Variants of a helical minibinder against a bacterial thioesterase-like protein

The starting design, an 81-residue minibinder, laid two helices across strands, loops and a helix of a bacterial fluoroacetyl-CoA-specific thioesterase-like domain-containing protein.

Target sequence: MRTPIAVGETHTMTYVVPDNRCVPDVFPESPEFQTVPRVFATAYMVGAAEWACMEALRPHLEDGETSVGVHVDLSHTAATLPGMTVRYECTVSQVEGRTIWWDVQAFDDLGPIGSGRHARAVLDQERFLAGVDKRADQAGVSRVPR

Starting binder sequence: HHDPEREEKLRKEFFKERQEINNQEHKDVMEFAKKLRKKVKKEGRSNSEFVEELRKKAEELQKEYRKKEDELYEEYLKKFQ

Folding the sequences together gives this model.
């Protein structure tokens, strides 16, 4: 890593909820998902939390480094509508070698909408892809495009 | 040229300035949203048009503020020289 990331480091990401990040959009083919009103989906709320932590980590990464999510434990406690703005606040809670843990809090225009924890592992991208290529070969599917 | 006290001070300064950039981005998005909502209502435009225009503006602001963060980080790294 270019610089160490430290416990207590905080990052804020601003995310405007688009029309196409609602519950029915997660799996258009799922009749079950089509029964839910068009509110900001938990799957996308979690994805945006990962994005916030990736932003927090970005200046600490060297060229040729990447990160992958290894743990998510988030509660989604309020419904947010398209056109509302979500603020993610992530704070480094633990650093375990090359694995970073964040406490995550999310707020919309009206208050808290979720909170929990996320962990990401920092990896050498070339080495990671080599392992993924082995999995693709074993499964008889195409390797990740370069 | 390792000096732990100097390095910690620089890291804290970077962290503080980065937070200020992130907070200003959020503030700018919220201010634009308020102005846009009034404009869209006055012009009788759809809520979908509001959402898409706000999303596009937020994306533009994110790119602008990301440039500021990158410049801040490069200045921070130079101070280790």
């Amino acid at each position: 890593m270019r610089t160490p990331i430290a416990v207590g480091e905080t990052h804020t990401m601003t995310y405007v909820v688009p029309d196409n990040r609602c519950v029915p959009d997660v799996f258009p083919e799922s009749p079950e998902f089509q029964t839910v009103p068009r509110v900001f989906a938990t799957a996308y709320m979690v994805g945006a939390a990962e994005w916030a932590c990736m932003e927090a980590l970005r200046p600490h990464l060297e060229d040729g480094e990447t990160s992958v999510g290894v743990h998510v434990d988030l509660s989604h406690t309020a419904a947010t509508l398209p056109g509302m703005t979500v603020r993610y606040e992530c704070t480094v809670s633990q650093v375990e070698g090359r694995t970073i843990w964040w406490d995550v809090q999310a707020f919309d225009d009206l208050g808290p909408i979720g909170s929990g924890r996320h962990a990401r592992a920092v990896l050498d991208q070339e080495r990671f892809l080599a392992g993924v290529d082995k999995r693709a070969d074993q499964a008889g599917v195409s390797r990740v495009p370069r | 040229h390792h000096d732990p006290e100097r390095e910690e001070k620089l890291r804290k300064e970077f962290f503080k300035e980065r937070q200020e950039i992130n907070n200003q981005e959020h503030k700018d998005v919220m201010e634009f949203a308020k102005k846009l909502r009034k404009k869209v209502k006055k012009e009788g435009r759809s809520n979908s048009e509001f959402v898409e225009e706000l999303r596009k503006k937020a994306e533009e602001l994110q790119k602008e503020y990301r440039k500021k963060e990158d410049e801040l980080y490069e200045e921070y790294l130079k101070k280790f020289q």

Binder helix 1 followed the target strand from E9 to T14 and reached T85 on a neighbouring strand. Helix 2 covered target V16 and P18, then ran past target E55, R58 and P59. All structures, gains, losses and neutral results described here were computed, not measured. Each variant was compared with the template, the best design up to that point.

The first variant carried A33Q, and the modelled interface improved. The helix 1 alanine had made no steady contact, whereas the longer, polar glutamine hydrogen-bonded to target T85, D109 and the G83 backbone. These bonds probably outweighed the polar contacts lost elsewhere, and A33Q entered the template.

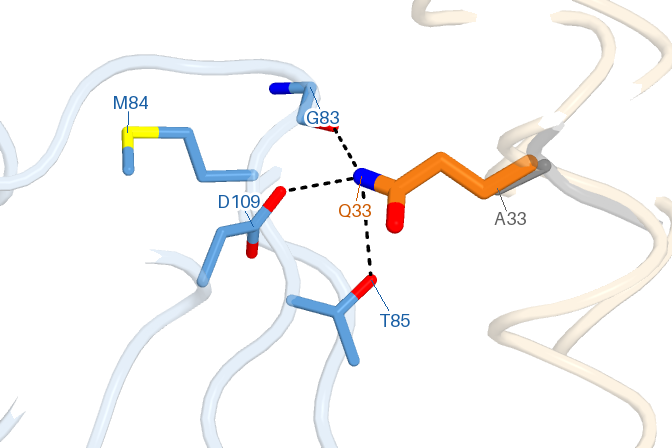
A33Q beside target G83, T85 and D109, with the old side chain gray, the new one orange and target residues blue. Throughout, dashed lines are the polar contacts of just the one model drawn; some don't hold up in repeat predictions, and the text doesn't count them.

With M30Y, the modelled interface deteriorated sharply. Methionine had rested against target T85, but tyrosine only grazed target D109, suggesting that a rigid ring could not settle where the flexible chain had.

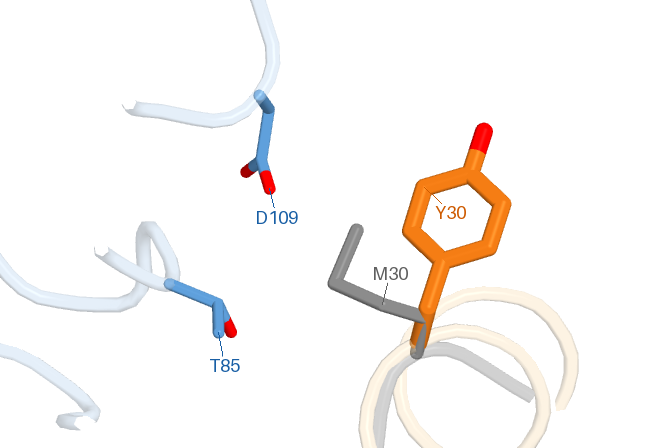
M30Y with target T85 and D109.

F15R and M30N together also caused a large deterioration. On helix 1, arginine kept phenylalanine's contact with target E9 but lost P59 and H60, while the short asparagine scarcely reached target T85. Reduced packing at either site could have been responsible.

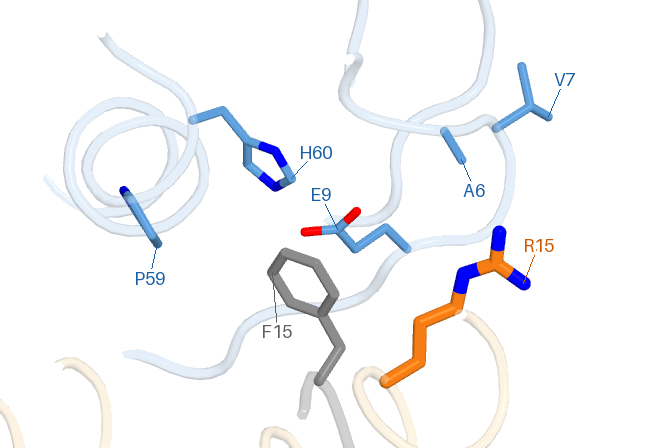
F15R with target E9, P59 and H60.

F15V improved the modelled interface and was carried forward. Valine also touched target E9 without reaching P59 or H60. Nearby, binder R11 gained contact with target A6, and binder R18 exchanged hydrogen bonds to target H11 and E55 for a salt bridge to E9 and a bond to the T10 backbone. The smaller side chain may have let these arginines settle more favorably.

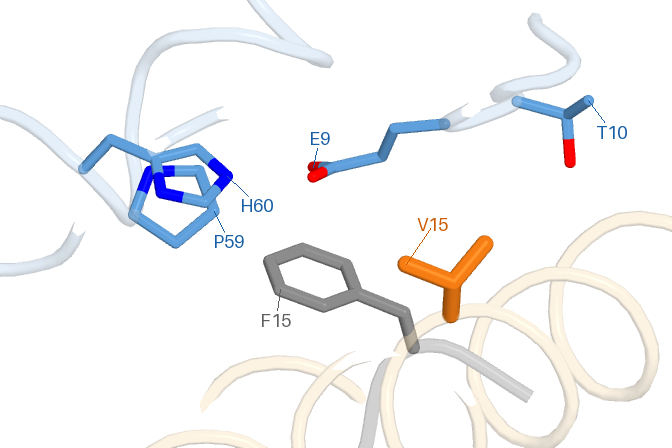
F15V with target E9, T10, P59 and H60.

L54K, on helix 2, made the modelled interface much worse. Leucine had lain against target V16 and G83; lysine retained the V16 contact and hydrogen-bonded to target T85 and the G83 backbone. The new bonds probably did not repay the cost of partly burying a charge.

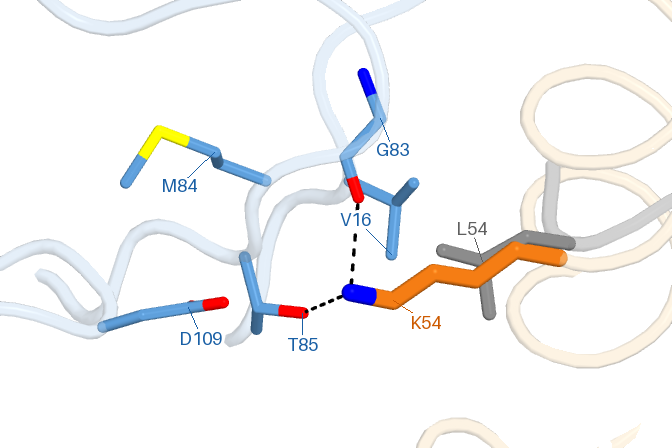
L54K with target V16, G83 and T85.

The modelled interface deteriorated when R11K was paired with E69Q. Lysine lost arginine's contact with target A6 and its salt bridge to E9, while binder position 69 only brushed target H11 before and after. The visible losses were at position 11, although neither mutation was tested alone.

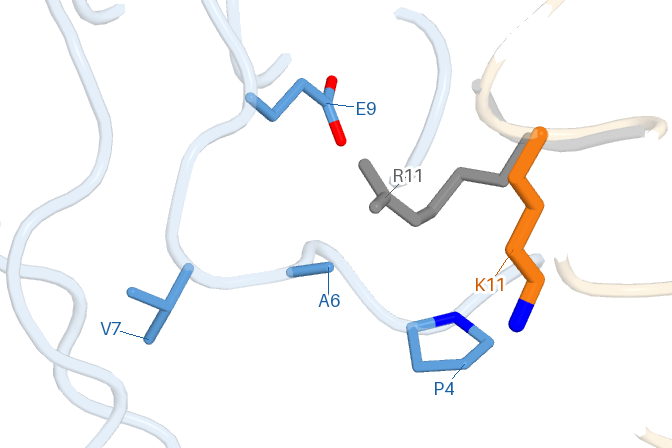
R11K with target P4, A6 and E9.

Combining M30N with R66Q led to a severe deterioration. In the template, binder M30 had contacted target T85, and binder R66 target R58. The variant could not be placed reliably on the target, so no new contacts were available to explain the result.

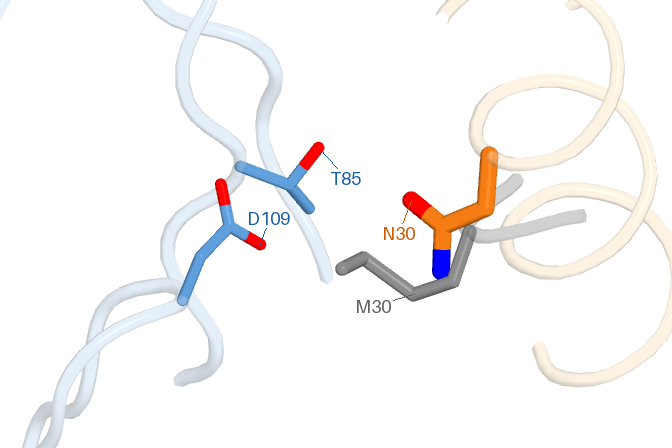
M30N with target T85 and D109.

R66Y left the modelled interface essentially unchanged. The helix 2 arginine had lain against the similarly charged target R58, whereas tyrosine hydrogen-bonded to target W51 and E55. This apparently better chemistry brought no net gain, and arginine stayed.

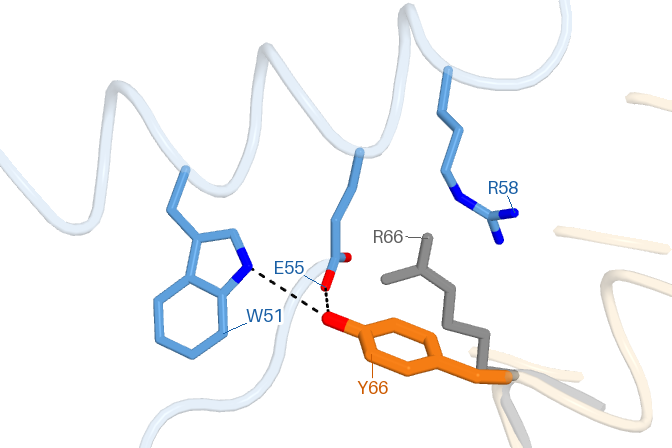
R66Y with target W51, E55 and R58.

In the variant with R11M and A58F, the modelled interface deteriorated. Methionine touched target H60 instead of A6 and E9, forfeiting a salt bridge. On helix 2, phenylalanine extended alanine's contact with target V16 to T14 and Y15. Either the missing charge or the added bulk may have been costly.

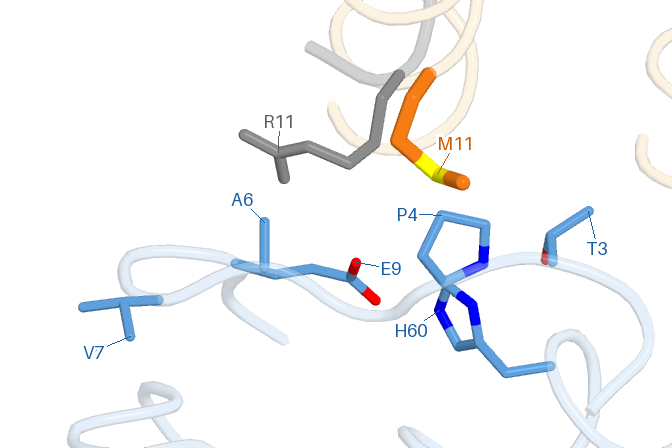
R11M with target A6, E9 and H60.

R11I was neutral and was not retained. Isoleucine only skimmed target A6 and E9, which arginine had engaged, while binder R66 gained a salt bridge to target E55. Arginine 11 therefore seemed replaceable, a reason not to blame the earlier paired results on its loss alone.

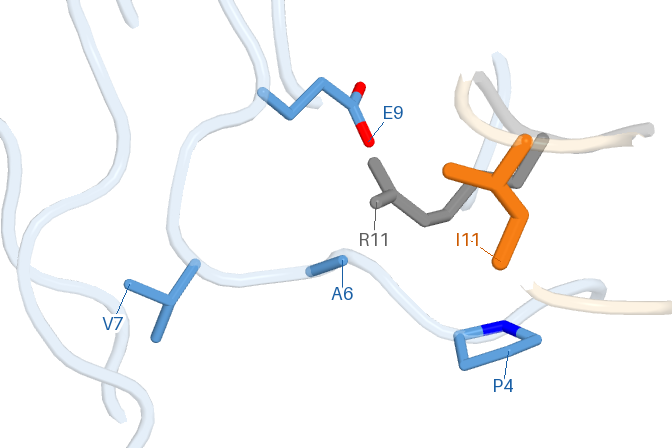
R11I with target A6 and E9.

The modelled interface held steady with H26Y. Histidine, on helix 1, had hydrogen-bonded to target T14 and leaned on R87. Tyrosine stayed against target R87 and bonded to it instead, apparently an even exchange between polar rings.

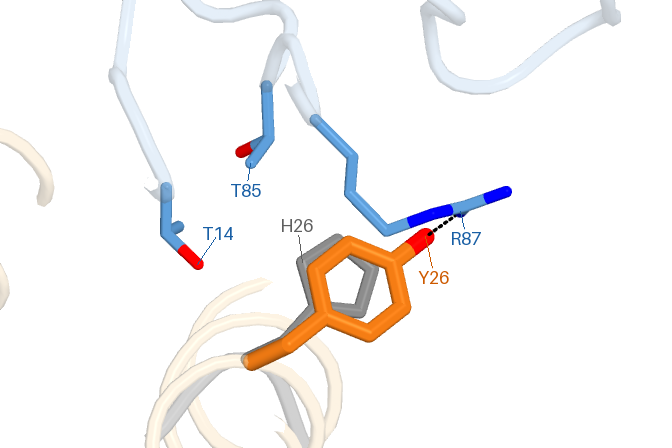
H26Y with target T14, T85 and R87.

E20K made no appreciable difference. Neither side chain at this helix 1 position maintained contact with the target, which probably explains why charge reversal was tolerated.

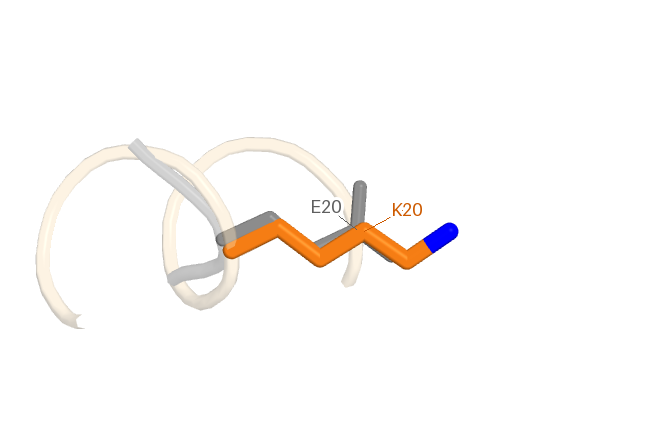
E20K, with no target residue near enough to be drawn.

R18L caused the modelled interface to deteriorate markedly. Arginine had formed a salt bridge with target E9 and hydrogen bonds to the T10 and A56 backbones, linking a target strand and helix. The shorter, nonpolar leucine could make none of these bonds and only grazed target H11.

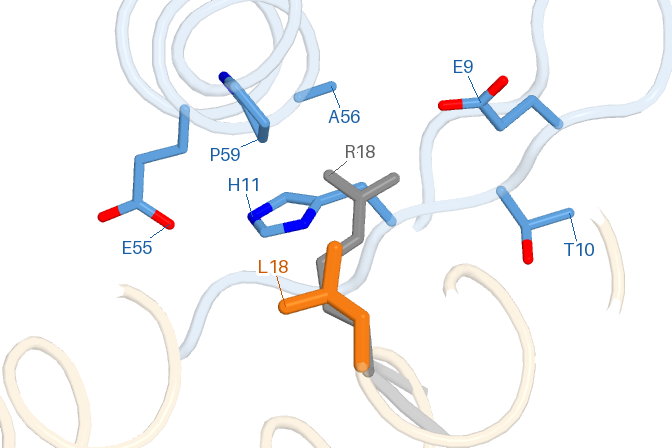
R18L with target E9, T10, H11 and A56.

With N22D and Q62D, the modelled interface deteriorated. Binder D22 preserved asparagine's hydrogen bonds to target H11 and T12. At binder position 62, a glutamine lightly touching target W51 and E55 became a negative charge close to E55. Repulsion was a plausible cause, though the mutations were not separated.

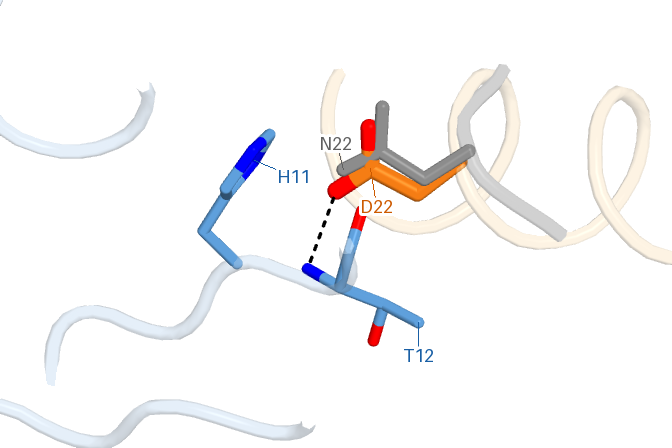
N22D with target H11 and T12.

With F14W and R55V, the modelled interface improved, and both joined the template. On helix 1, the larger tryptophan spread from target P59 onto E9 and H60. On helix 2, valine kept arginine's contact with target P18 and added V16. Binder R66 and E74 also gained salt bridges to target E55 and R2, respectively. Broader packing probably helped, but neither mutation could be credited individually.

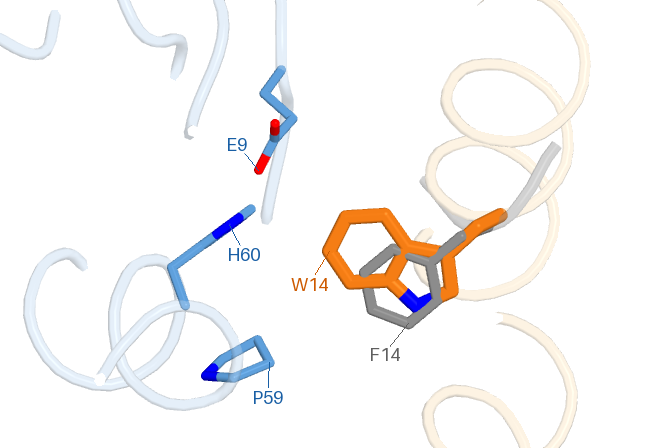
F14W with target E9, P59 and H60.

V29H with L54Y produced a large deterioration. Histidine touched target T14 as valine had, while tyrosine kept target V16, lost G83 and hydrogen-bonded to T85. Binder W14, V55 and E74 also lost contacts, suggesting that larger, more polar residues here disturbed the fit more widely.

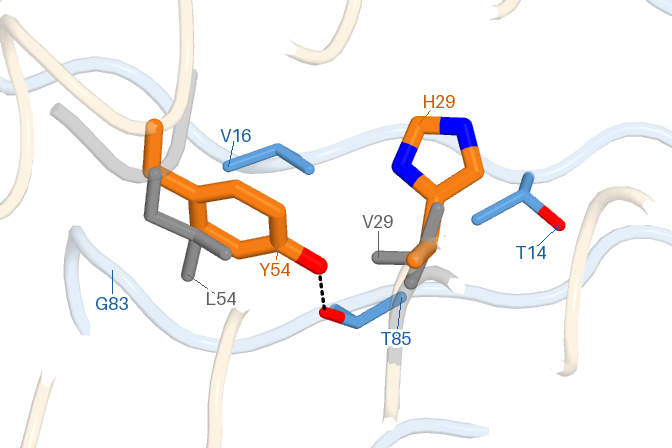
L54Y and V29H with target T14, V16, G83 and T85.

R18L was tried again on the updated template, and the modelled interface deteriorated, though less steeply than before. Leucine again traded arginine's bonds to target E9, T10 and A56 for a glancing contact with H11.

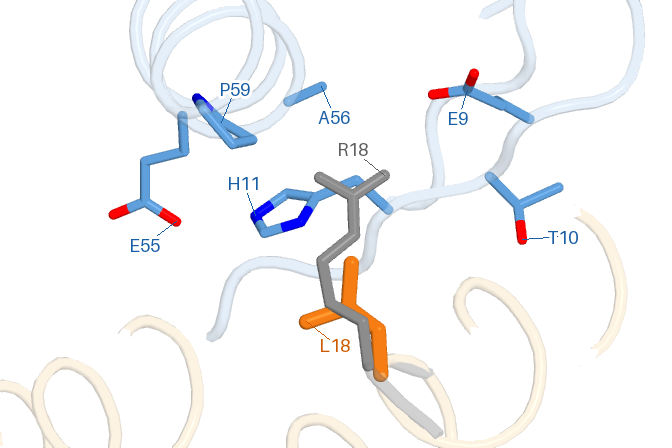
R18L beside target E9, T10, H11 and A56.

Q19L left the modelled interface about the same. Glutamine's hydrogen bonds from helix 1 to target T10 and T12 gave way to faint contacts, so those bonds may have offered little advantage over bonding to water.

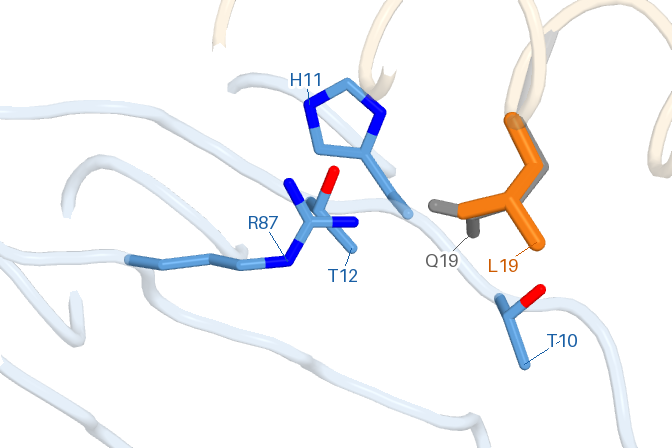
Q19L with target T10 and T12.

Under R18Y, the modelled interface deteriorated greatly. Tyrosine lay against target H11 and hydrogen-bonded to it, but lacked arginine's links to target E9, T10 and A56. A neutral hydroxyl appeared to be a poor substitute for a charged group able to donate several hydrogen bonds.

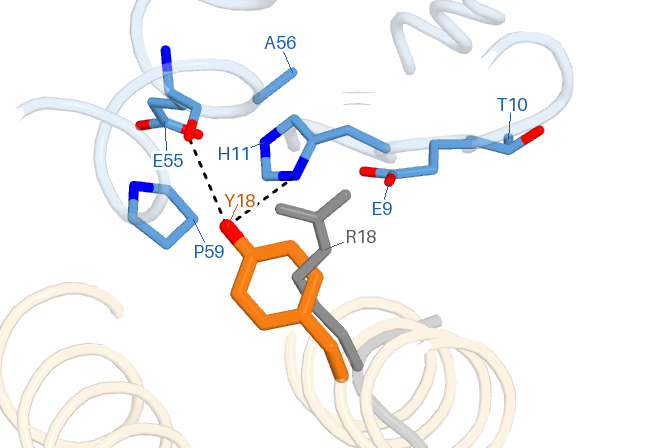
R18Y with target E9, T10, H11 and A56.

The best design overall combined F14W, F15V, A33Q and R55V. Its interface was predicted with confidence and ranked far above that of the starting design.

Final binder sequence: HHDPEREEKLRKEWVKERQEINNQEHKDVMEFQKKLRKKVKKEGRSNSEFVEELVKKAEELQKEYRKKEDELYEEYLKKFQ

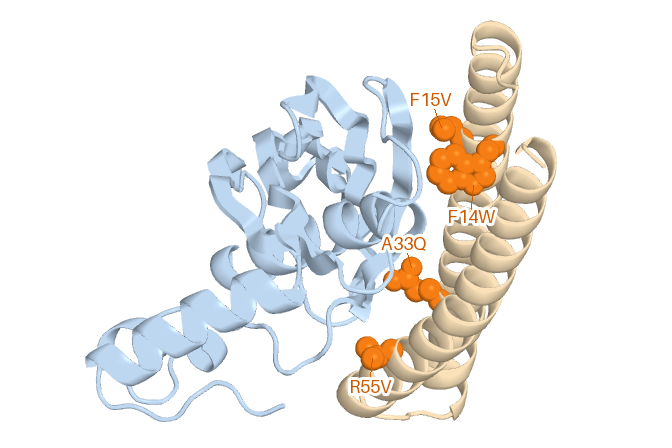
The final complex, with the target pale blue, the binder pale orange and side chains that differ from the start as orange spheres.

Against this target, the predictions favored arginine at binder position 18, bridging target E9 and nearby backbone, and glutamine at 33, reaching target G83 and D109. They preferred a compact valine at binder position 15 and, as a pair, tryptophan at 14 over target P59 and H60 with valine at 55 against target V16 and P18. They also favored keeping nonpolar binder M30 against target T85 and binder L54 against target V16. Binder positions 11, 19, 20, 26 and 66 each tolerated a single substitution. The changes to avoid were replacing binder R18, putting aromatic or polar side chains at 30 or 54 and, less certainly, placing an acid near target E55. Extra hydrogen bonds did not rescue variants that gave up the leucine at 54.